# Side-chain swaps in a nanobody against an XRE family transcriptional regulator

The target is an XRE family transcriptional regulator.

Target sequence: MKFATWLRRKRESLSYTQAFVAKNLGVTRQAIVRWENANTRPNYEMLLRLLDFYGCSNDEILEFLNTIRI

Starting nanobody, numbered sequentially along the chain: QVQLQESGGGLVQAGGSLRLSCAASGGDDRLLLMAWFRQAPGKAREFAAGIHVGSGRTDYEDSVKGRFTISRDNAKNTMYLQMNSLKPEDTAVYYCAAPTVGRFMRLSDEDTYNYWGKGTQVTVSS

Predicted structure:
């Protein structure tokens, strides 16, 4: 829930479409949809690629991780 | 295919300034990163500065921090490197670089980039 909302908001803040992100990561658009709807989660390797693709700083990555910590 | 054209190089006295430009053209895909690398005579090519186009995040090699500023004009699809307080050690060929899609997107990693300009010579005299 929280990670999915964060991913969607980050993508939207960059004005990236789901299709654009999917093309660049080599995944289907449906994979992005499922991550952003909390239906599935990316594995840690894919998550790191996604965060790099979004240009996240180290501080932003820490903020993300703290947001999803239970 | 993306084509990159550098300009703005030249000869300058130590302590002086230059502004490099890199115009990007061609290609169907939106550029995600752009960077400057430099190669001094007899040395390996090294990262100088880079910018993540979407977020505006920048990164700099330690020896140029505070002296060089990378920026981008999205409307012109052109990247700039403002080089101030130039030193003889900054003498190098400066290359503009851009990545292919689908790769790991690390600004300072030379392997991120597969499109390269021809380079522009910067020479800083004592």
């Amino acid at each position: 829930m929280k990670f999915a909302t964060w991913l969607r908001r980050k993508r939207e803040s960059l004005s990236y479409t789901q299709a654009f992100v999917a093309k660049n990561l080599g995944v289907t658009r449906q994979a992005i949809v499922r991550w952003e709807n909390a239906n599935t989660r990316p594995n840690y390797e894919m998550l790191l690629r996604l965060l790099d693709f979004y240009g996240c700083s180290n501080d932003e990555i820490l903020e993300f991780l703290n947001t999803i910590r239970i | 295919q993306v084509q990159l054209q550098e300009s703005g190089g030249g000869l300058v006295q130590a302590g002086g300034s230059l502004r490099l430009s890199c115009a990007a053209s061609g290609g169907d895909d939106r550029l995600l990163l752009m960077a400057w690398f430099r190669q001094a005579p007899g040395k390996a090519r090294e990262f100088a500065a880079g910018i993540h186009v979407g977020s505006g995040r920048t990164d700099y090699e330690d020896s140029v921090k505070g002296r060089f500023t990378i920026s981008r004009d999205n409307a012109k699809n052109t990247m700039y490197l403002q080089m101030n307080s130039l030193k003889p050690e900054d003498t190098a060929v400066y290359y503009c670089a851009a990545p292919t899609v689908g790769r790991f997107m690390r600004l300072s990693d030379e392997d991120t980039y597969n499109y390269w300009g021809k380079g522009t010579q910067v020479t800083v005299s004592s």

All structures and changes in binding described here are computed predictions, not measurements.

## CDR2 and CDR3 along target residues 52 to 57

With Ser55Asn in CDR2, the nanobody is predicted to engage the target less well than the starting design, our baseline. Ser55 grazes the target's Leu14, Tyr54 and Gly55, whereas the mutant cannot be placed reliably on the target. Asparagine is also polar but larger, so space may be limited here. Serine stays.

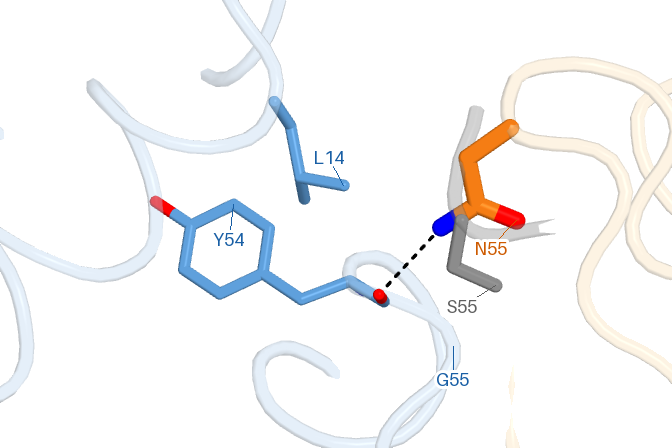
Ser55Asn beside target Leu14, Tyr54 and Gly55, with the old side chain gray, the new one orange and target residues blue. Dashes in these pictures mark polar contacts in a single prediction; the description keeps to bonds found in a majority of the models.

In the Met105Arg mutant, predicted binding is weaker than in the baseline. Met105, in CDR3, rests against the target's Asp52 and Phe53. Arginine might seem a good partner for the aspartate, but no dependable complex emerges. The phenylalanine ring may prefer a nonpolar neighbour, and methionine is kept.

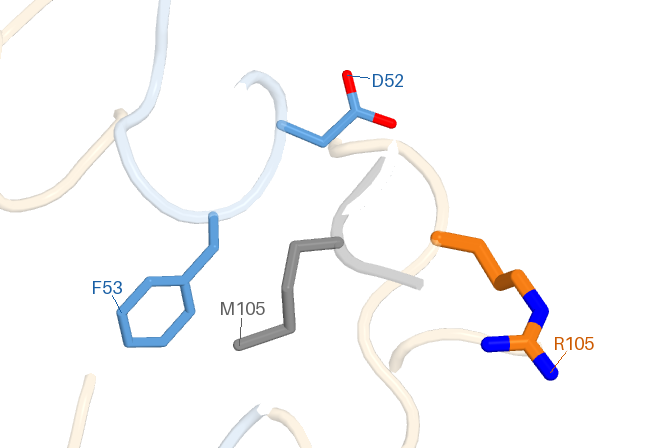
Met105Arg laid onto the baseline pose, with target Asp52 and Phe53.

For Leu32Phe, Arg57Pro and Arg103Thr together, predicted binding moves downward. In the baseline, Leu32 of CDR1 meets target Phe20 and Phe53, Arg57 of CDR2 hydrogen-bonds to the backbone of target Cys56, and Arg103 of CDR3 has no regular partner. Proline cannot donate that bond, and phenylalanine may crowd the target's rings, but the mutant's placement is uncertain and no single swap can be blamed. All are dropped.

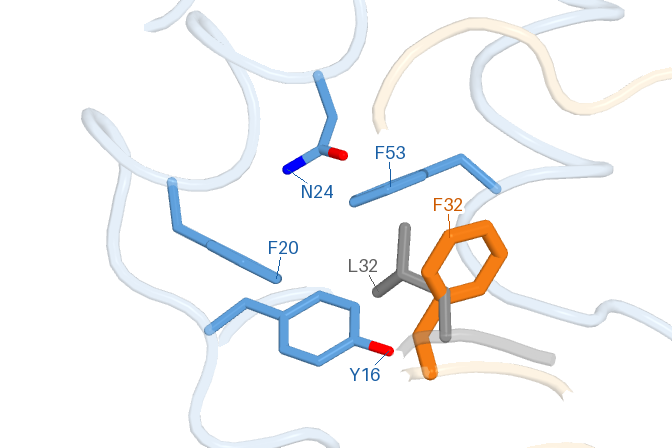
Leu32Phe laid onto the baseline pose, with target Tyr16, Phe20, Asn24 and Phe53.

If the binder takes on Asp29Glu, Ser55Leu and Arg103Tyr, its complex is expected to form less readily. Asp29, in CDR1, makes a salt bridge with target Lys23 in the baseline, while the mutant's contacts cannot be read with confidence. Leucine again adds bulk at position 55, a possible cause that this combination cannot isolate. The baseline stands.

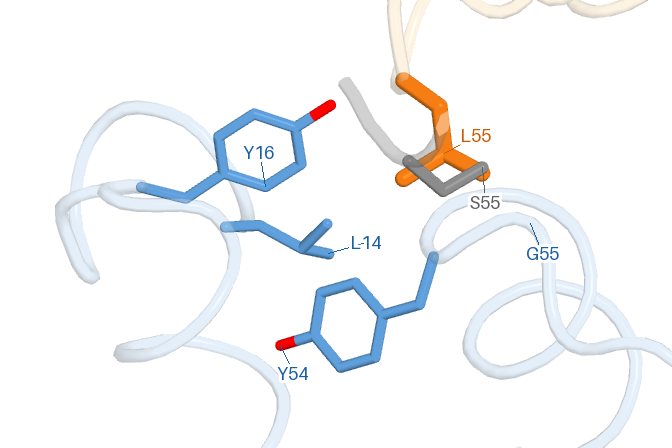
Ser55Leu beside target Leu14, Tyr16, Tyr54 and Gly55.

## Around the target's Phe20, Lys23 and Arg49

With Asp29Ser, Arg57Leu and Phe104Ile in place, modelled engagement is poorer than in the baseline. The swaps remove the charge that pairs with target Lys23, the hydrogen-bond donor to target Cys56, and the CDR3 ring lying against target Arg49. Any of these losses could matter, and there is no trustworthy structure to separate them. None is kept.

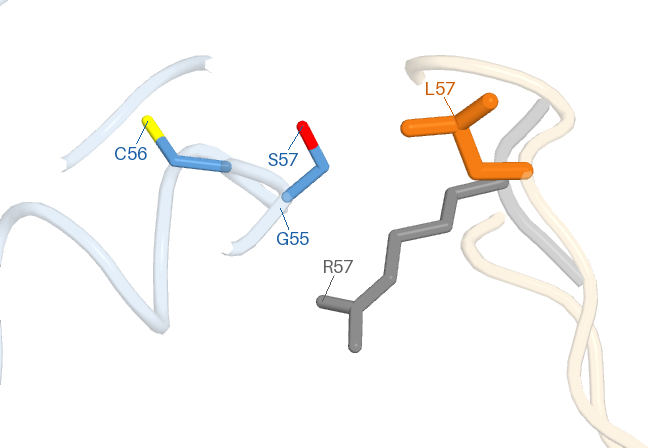
Arg57Leu laid onto the baseline pose, with target Gly55, Cys56 and Ser57.

In the mutant carrying only Asp29Glu, predicted binding is about as strong as in the baseline. Glutamate keeps the negative charge but does not sustain the salt bridge to target Lys23, which suggests that the bridge contributes little in this design. Asp29 remains.

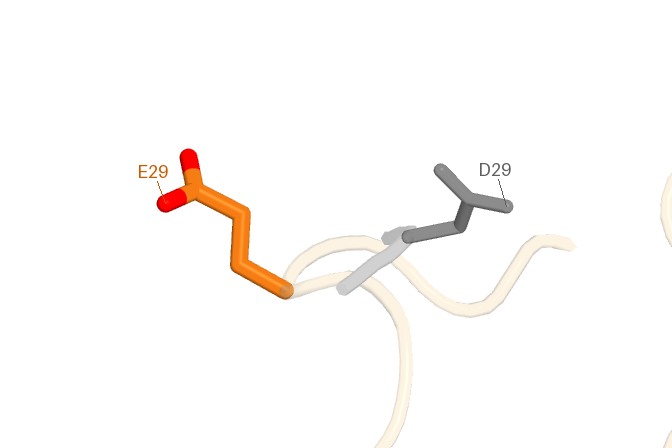
Asp29Glu with the old binder laid onto the new pose and no target residue near enough to draw.

Combining Leu32Val, Gly54Arg and Phe104Tyr sends predicted binding upward. The smaller Val32 still meets target Phe20 and Phe53. In CDR2, where Gly54 only brushes target Leu14 and Tyr16, arginine lies against both and hydrogen-bonds to the Leu14 backbone and to neighbouring Ser15. Tyr104 keeps the contact with target Arg49 and adds a hydrogen bond to target Glu45. Any of the swaps could contribute, and all three enter the new baseline.

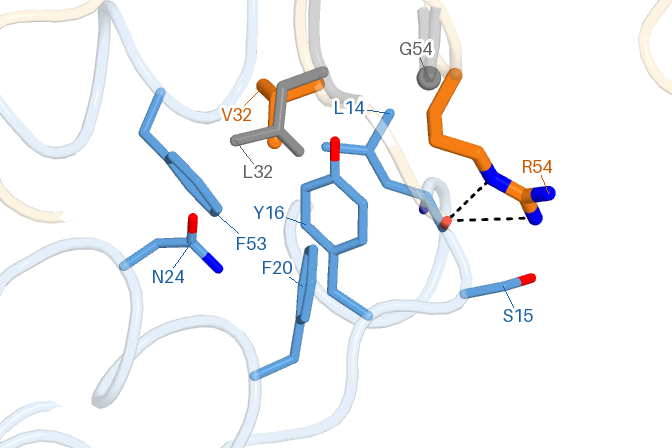
Leu32Val and Gly54Arg with target Leu14, Ser15, Tyr16, Phe20, Asn24 and Phe53.

If this baseline undergoes Arg30Phe, Gly102Glu and Arg106Ser, the complex is predicted to form far less readily. Before the swaps, Arg30 of CDR1 leans on target Phe20. In CDR3, Gly102 shares a backbone-to-backbone hydrogen bond with target Asn24, and Arg106 forms a salt bridge with target Asp52. The mutant has no clear binding position and is discarded. A side chain at 102 may obstruct the close backbone approach, though the other swaps could also be responsible.

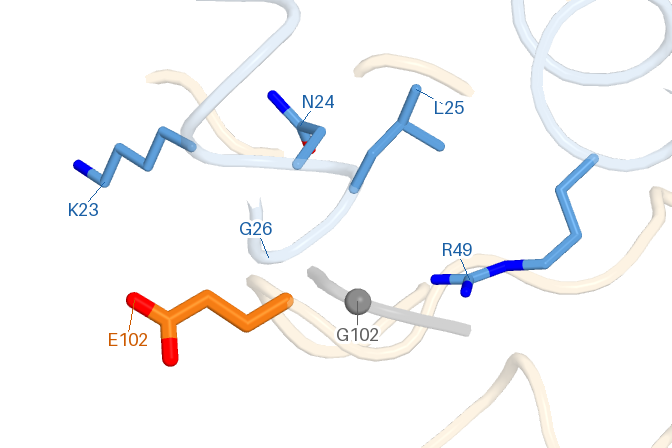
Gly102Glu near target Lys23, Asn24, Leu25, Gly26 and Arg49.

With Asp28Glu in CDR1, the target is predicted to be engaged about as well as before. Neither acid makes a lasting contact, which may explain the indifference. Elsewhere, the binder's Arg103 settles against target Arg49, adding contact but bringing like charges together. The swap is not adopted.

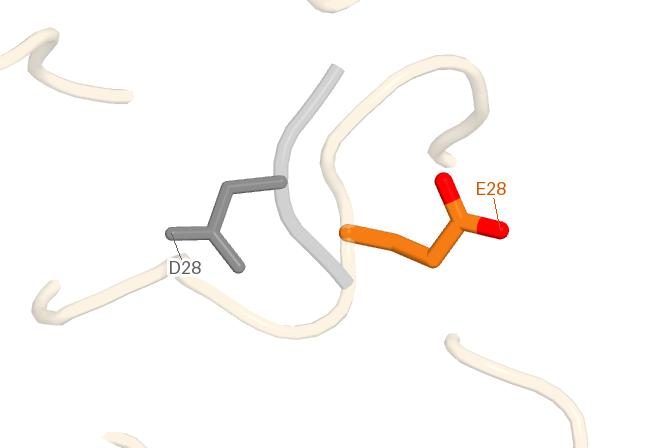
Asp28Glu with the old binder laid onto the new pose and no target residue within drawing range.

In the Arg103Tyr mutant, computed binding roughly matches the baseline. Arginine only skims target Arg49, and tyrosine skims both that residue and target Asn24. The position seems too peripheral for a ring in place of a charge to matter, so Arg103 stays.

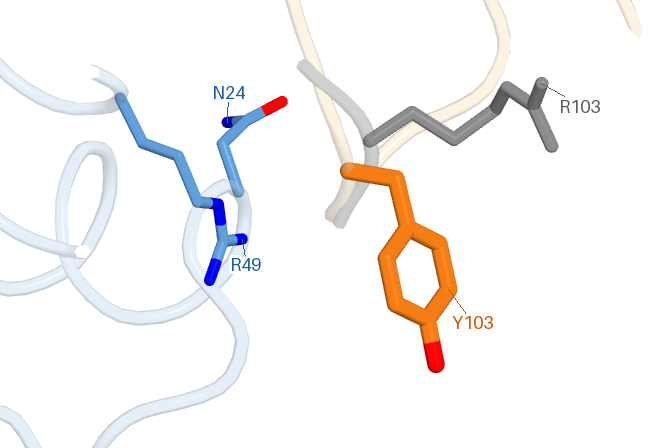
Arg103Tyr near target Asn24 and Arg49.

For Tyr104Arg, the direction of predicted binding is upward. Tyrosine's hydrogen bond to target Glu45 and its contact with target Arg49 disappear, and the arginine finds no consistent partner. The binder's Val101 gains contact with target Lys23, while its Arg106 loses the salt bridge to target Asp52. These contacts do not readily explain the gain. Arg104 joins the baseline.

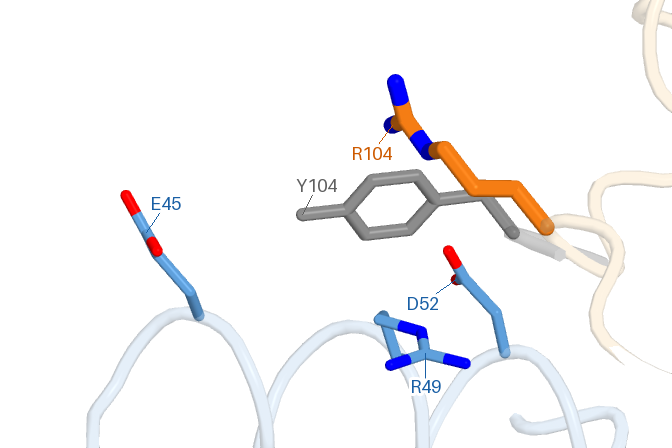
Tyr104Arg with target Glu45, Arg49 and Asp52.

## Around the target's Leu14, Phe20 and Asn24

If the binder undergoes Ser55Lys, its complex is expected to form far less readily. Serine's light contact with target Leu14, Tyr54 and Gly55 gives way to an uncertain pose. Every mutant with a larger residue here, whether polar, nonpolar or charged, fares worse, so size is the likely issue. A light contact need not mean spare room, and Ser55 is retained.

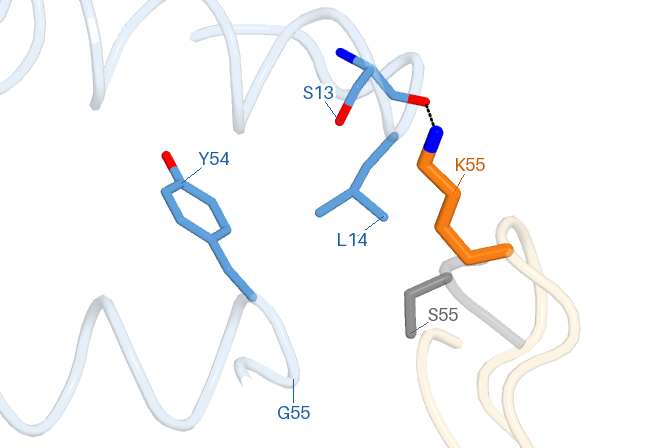
Ser55Lys beside target Ser13, Leu14, Tyr54 and Gly55.

With Val32Leu restoring the original residue, predicted engagement is far worse than in the baseline. Valine fits against target Phe20 and Phe53, but the leucine mutant cannot be positioned convincingly. This isolates one of the earlier combined swaps and supports keeping valine. Leucine reaches the same rings in the starting design, so its extra length may be especially costly alongside the other changes.

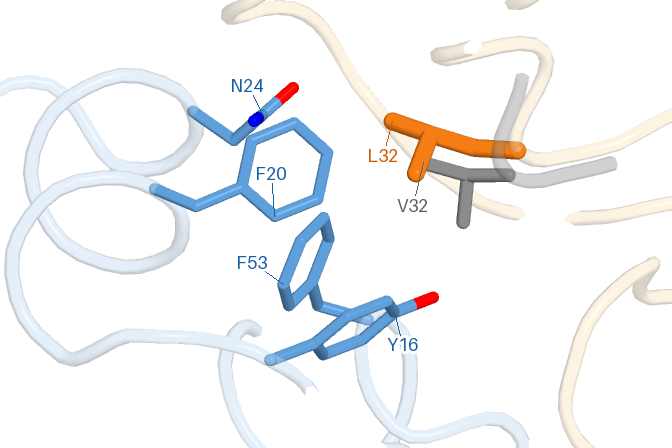
Val32Leu with target Tyr16, Phe20, Asn24 and Phe53.

In the Arg30Pro mutant, predicted binding is far stronger than in the baseline. Proline rests on target Phe20, as arginine does, and the gains appear elsewhere. The binder's Asp29 now touches that ring and regains its salt bridge to target Lys23, while His52 of CDR2 picks up a hydrogen bond to the backbone of target Gly55. Proline restricts backbone motion and may hold CDR1 in a shape that suits this surface. The mutant becomes the baseline.

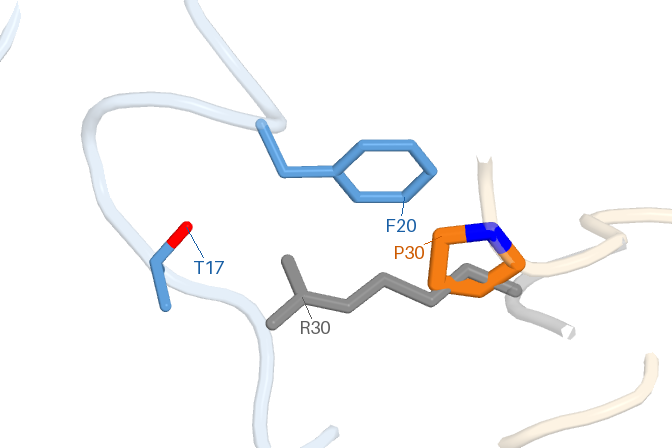
Arg30Pro beside target Thr17 and Phe20.

Arg103Ala moves predicted binding in neither direction appreciably. A glancing contact with target Asn24 is lost, and the binder's Arg104 comes near the like-charged target Arg49. As with tyrosine, the result suggests that the side chain at 103 contributes little. The baseline is unchanged.

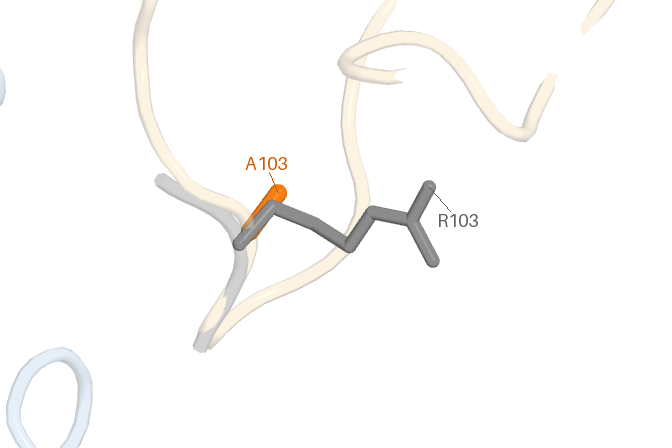
Arg103Ala, with no target residue close enough to show.

## The target's Phe53 and the backbone beyond it

If Pro30Phe, His52Tyr and Met105Tyr are made together, the complex is predicted to form much less readily. Position 30 loses its hold on target Phe20. His52 nestles against target Leu14, Tyr54 and Gly55 and hydrogen-bonds to the target backbone at Phe53 and Gly55, whereas tyrosine merely lies against Gly55. The binder's Arg57 also shifts its hydrogen bond from target Cys56 to Gly55.

Tyr105 keeps methionine's contact with target Phe53, touches target Asp52 and hydrogen-bonds to target Asn24, and the binder's Arg103 gains a backbone hydrogen bond to target Arg49. These additions apparently cannot offset the losses, and the swaps are dropped.

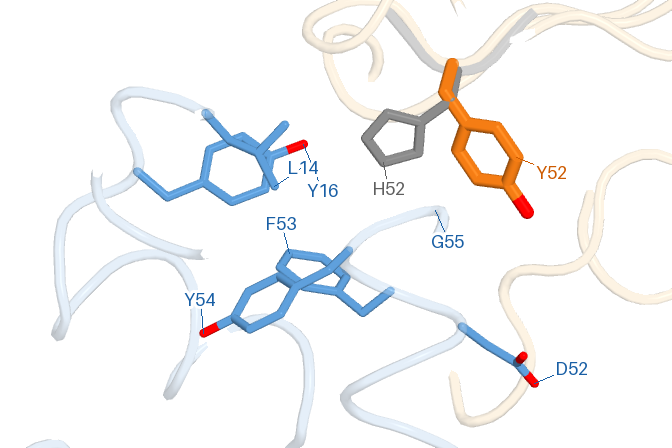
His52Tyr with target Leu14, Tyr16, Asp52, Phe53, Tyr54 and Gly55.

With Arg54Ile, Met105Arg and Arg106Leu in place, modelled engagement is far poorer. In the baseline, Arg54 covers target Leu14 and Tyr16, Met105 meets target Phe53, and Arg106 just reaches target Asp52. The mutant yields no reliable arrangement and is set aside. Met105Arg is a plausible contributor, given its earlier result alone, but the other swaps may add to the loss.

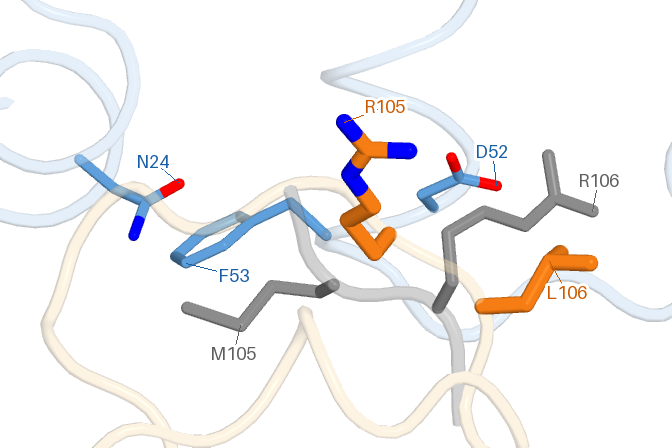
Met105Arg and Arg106Leu laid onto the baseline pose, with target Asn24, Asp52 and Phe53.

In the mutant with Pro30Thr, His52Tyr and Arg57Asn, predicted binding is far weaker than in the baseline. Thr30 still touches target Phe20, but the binder's Asp29 no longer does. Tyr52 again lacks histidine's hydrogen bonds and contacts only target Gly55. The shorter Asn57 bonds to that glycine's backbone, giving up target Cys56 and Ser57. His52Tyr is a recurring suspect, though it is never tested alone. The baseline is kept.

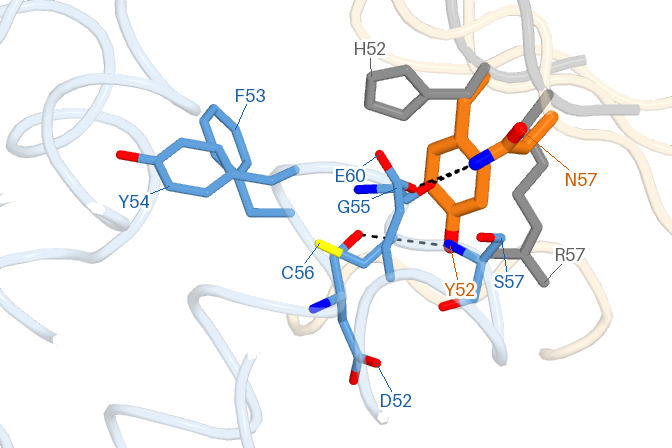
His52Tyr and Arg57Asn with target Asp52 through Ser57 and Glu60.

## The whole interface

The best design carries Arg30Pro, Leu32Val, Gly54Arg and Phe104Arg, and is predicted to bind far better than the starting nanobody.

Final sequence: QVQLQESGGGLVQAGGSLRLSCAASGGDDPLVLMAWFRQAPGKAREFAAGIHVRSGRTDYEDSVKGRFTISRDNAKNTMYLQMNSLKPEDTAVYYCAAPTVGRRMRLSDEDTYNYWGKGTQVTVSS

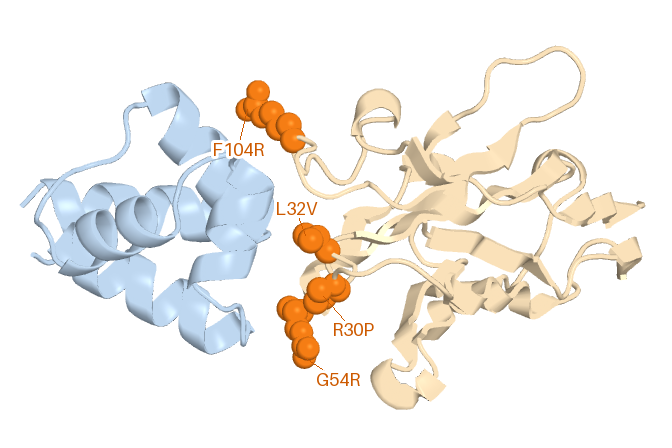
The final complex, with the target pale blue, the binder pale orange and side chains that differ from the start as orange spheres.

The final interface is modelled with confidence. Against the target's Phe20 and Phe53, the predictions favor nonpolar side chains of modest size: proline at binder position 30, valine at 32 and methionine at 105. Along the target backbone from Phe53 to Cys56, they favor keeping the hydrogen-bond donors His52 and Arg57, although the evidence comes from combined swaps. The same caution applies to the long Arg54 lying over target Leu14 and Tyr16.

Arginine is favored over tyrosine at 104. It forms a salt bridge with target Asp52 in the final model, though that pairing is not steady when the swap is first made. The binder's Val101 rests against target Lys23 and Asn24, and its Asp29 pairs with that lysine. The single swaps tried at 28, 29 and 103 make little difference.

The predictions argue against enlarging Ser55 or Val32 and against arginine at 105. Less directly, they discourage replacing Pro30, His52, Arg57 or Gly102.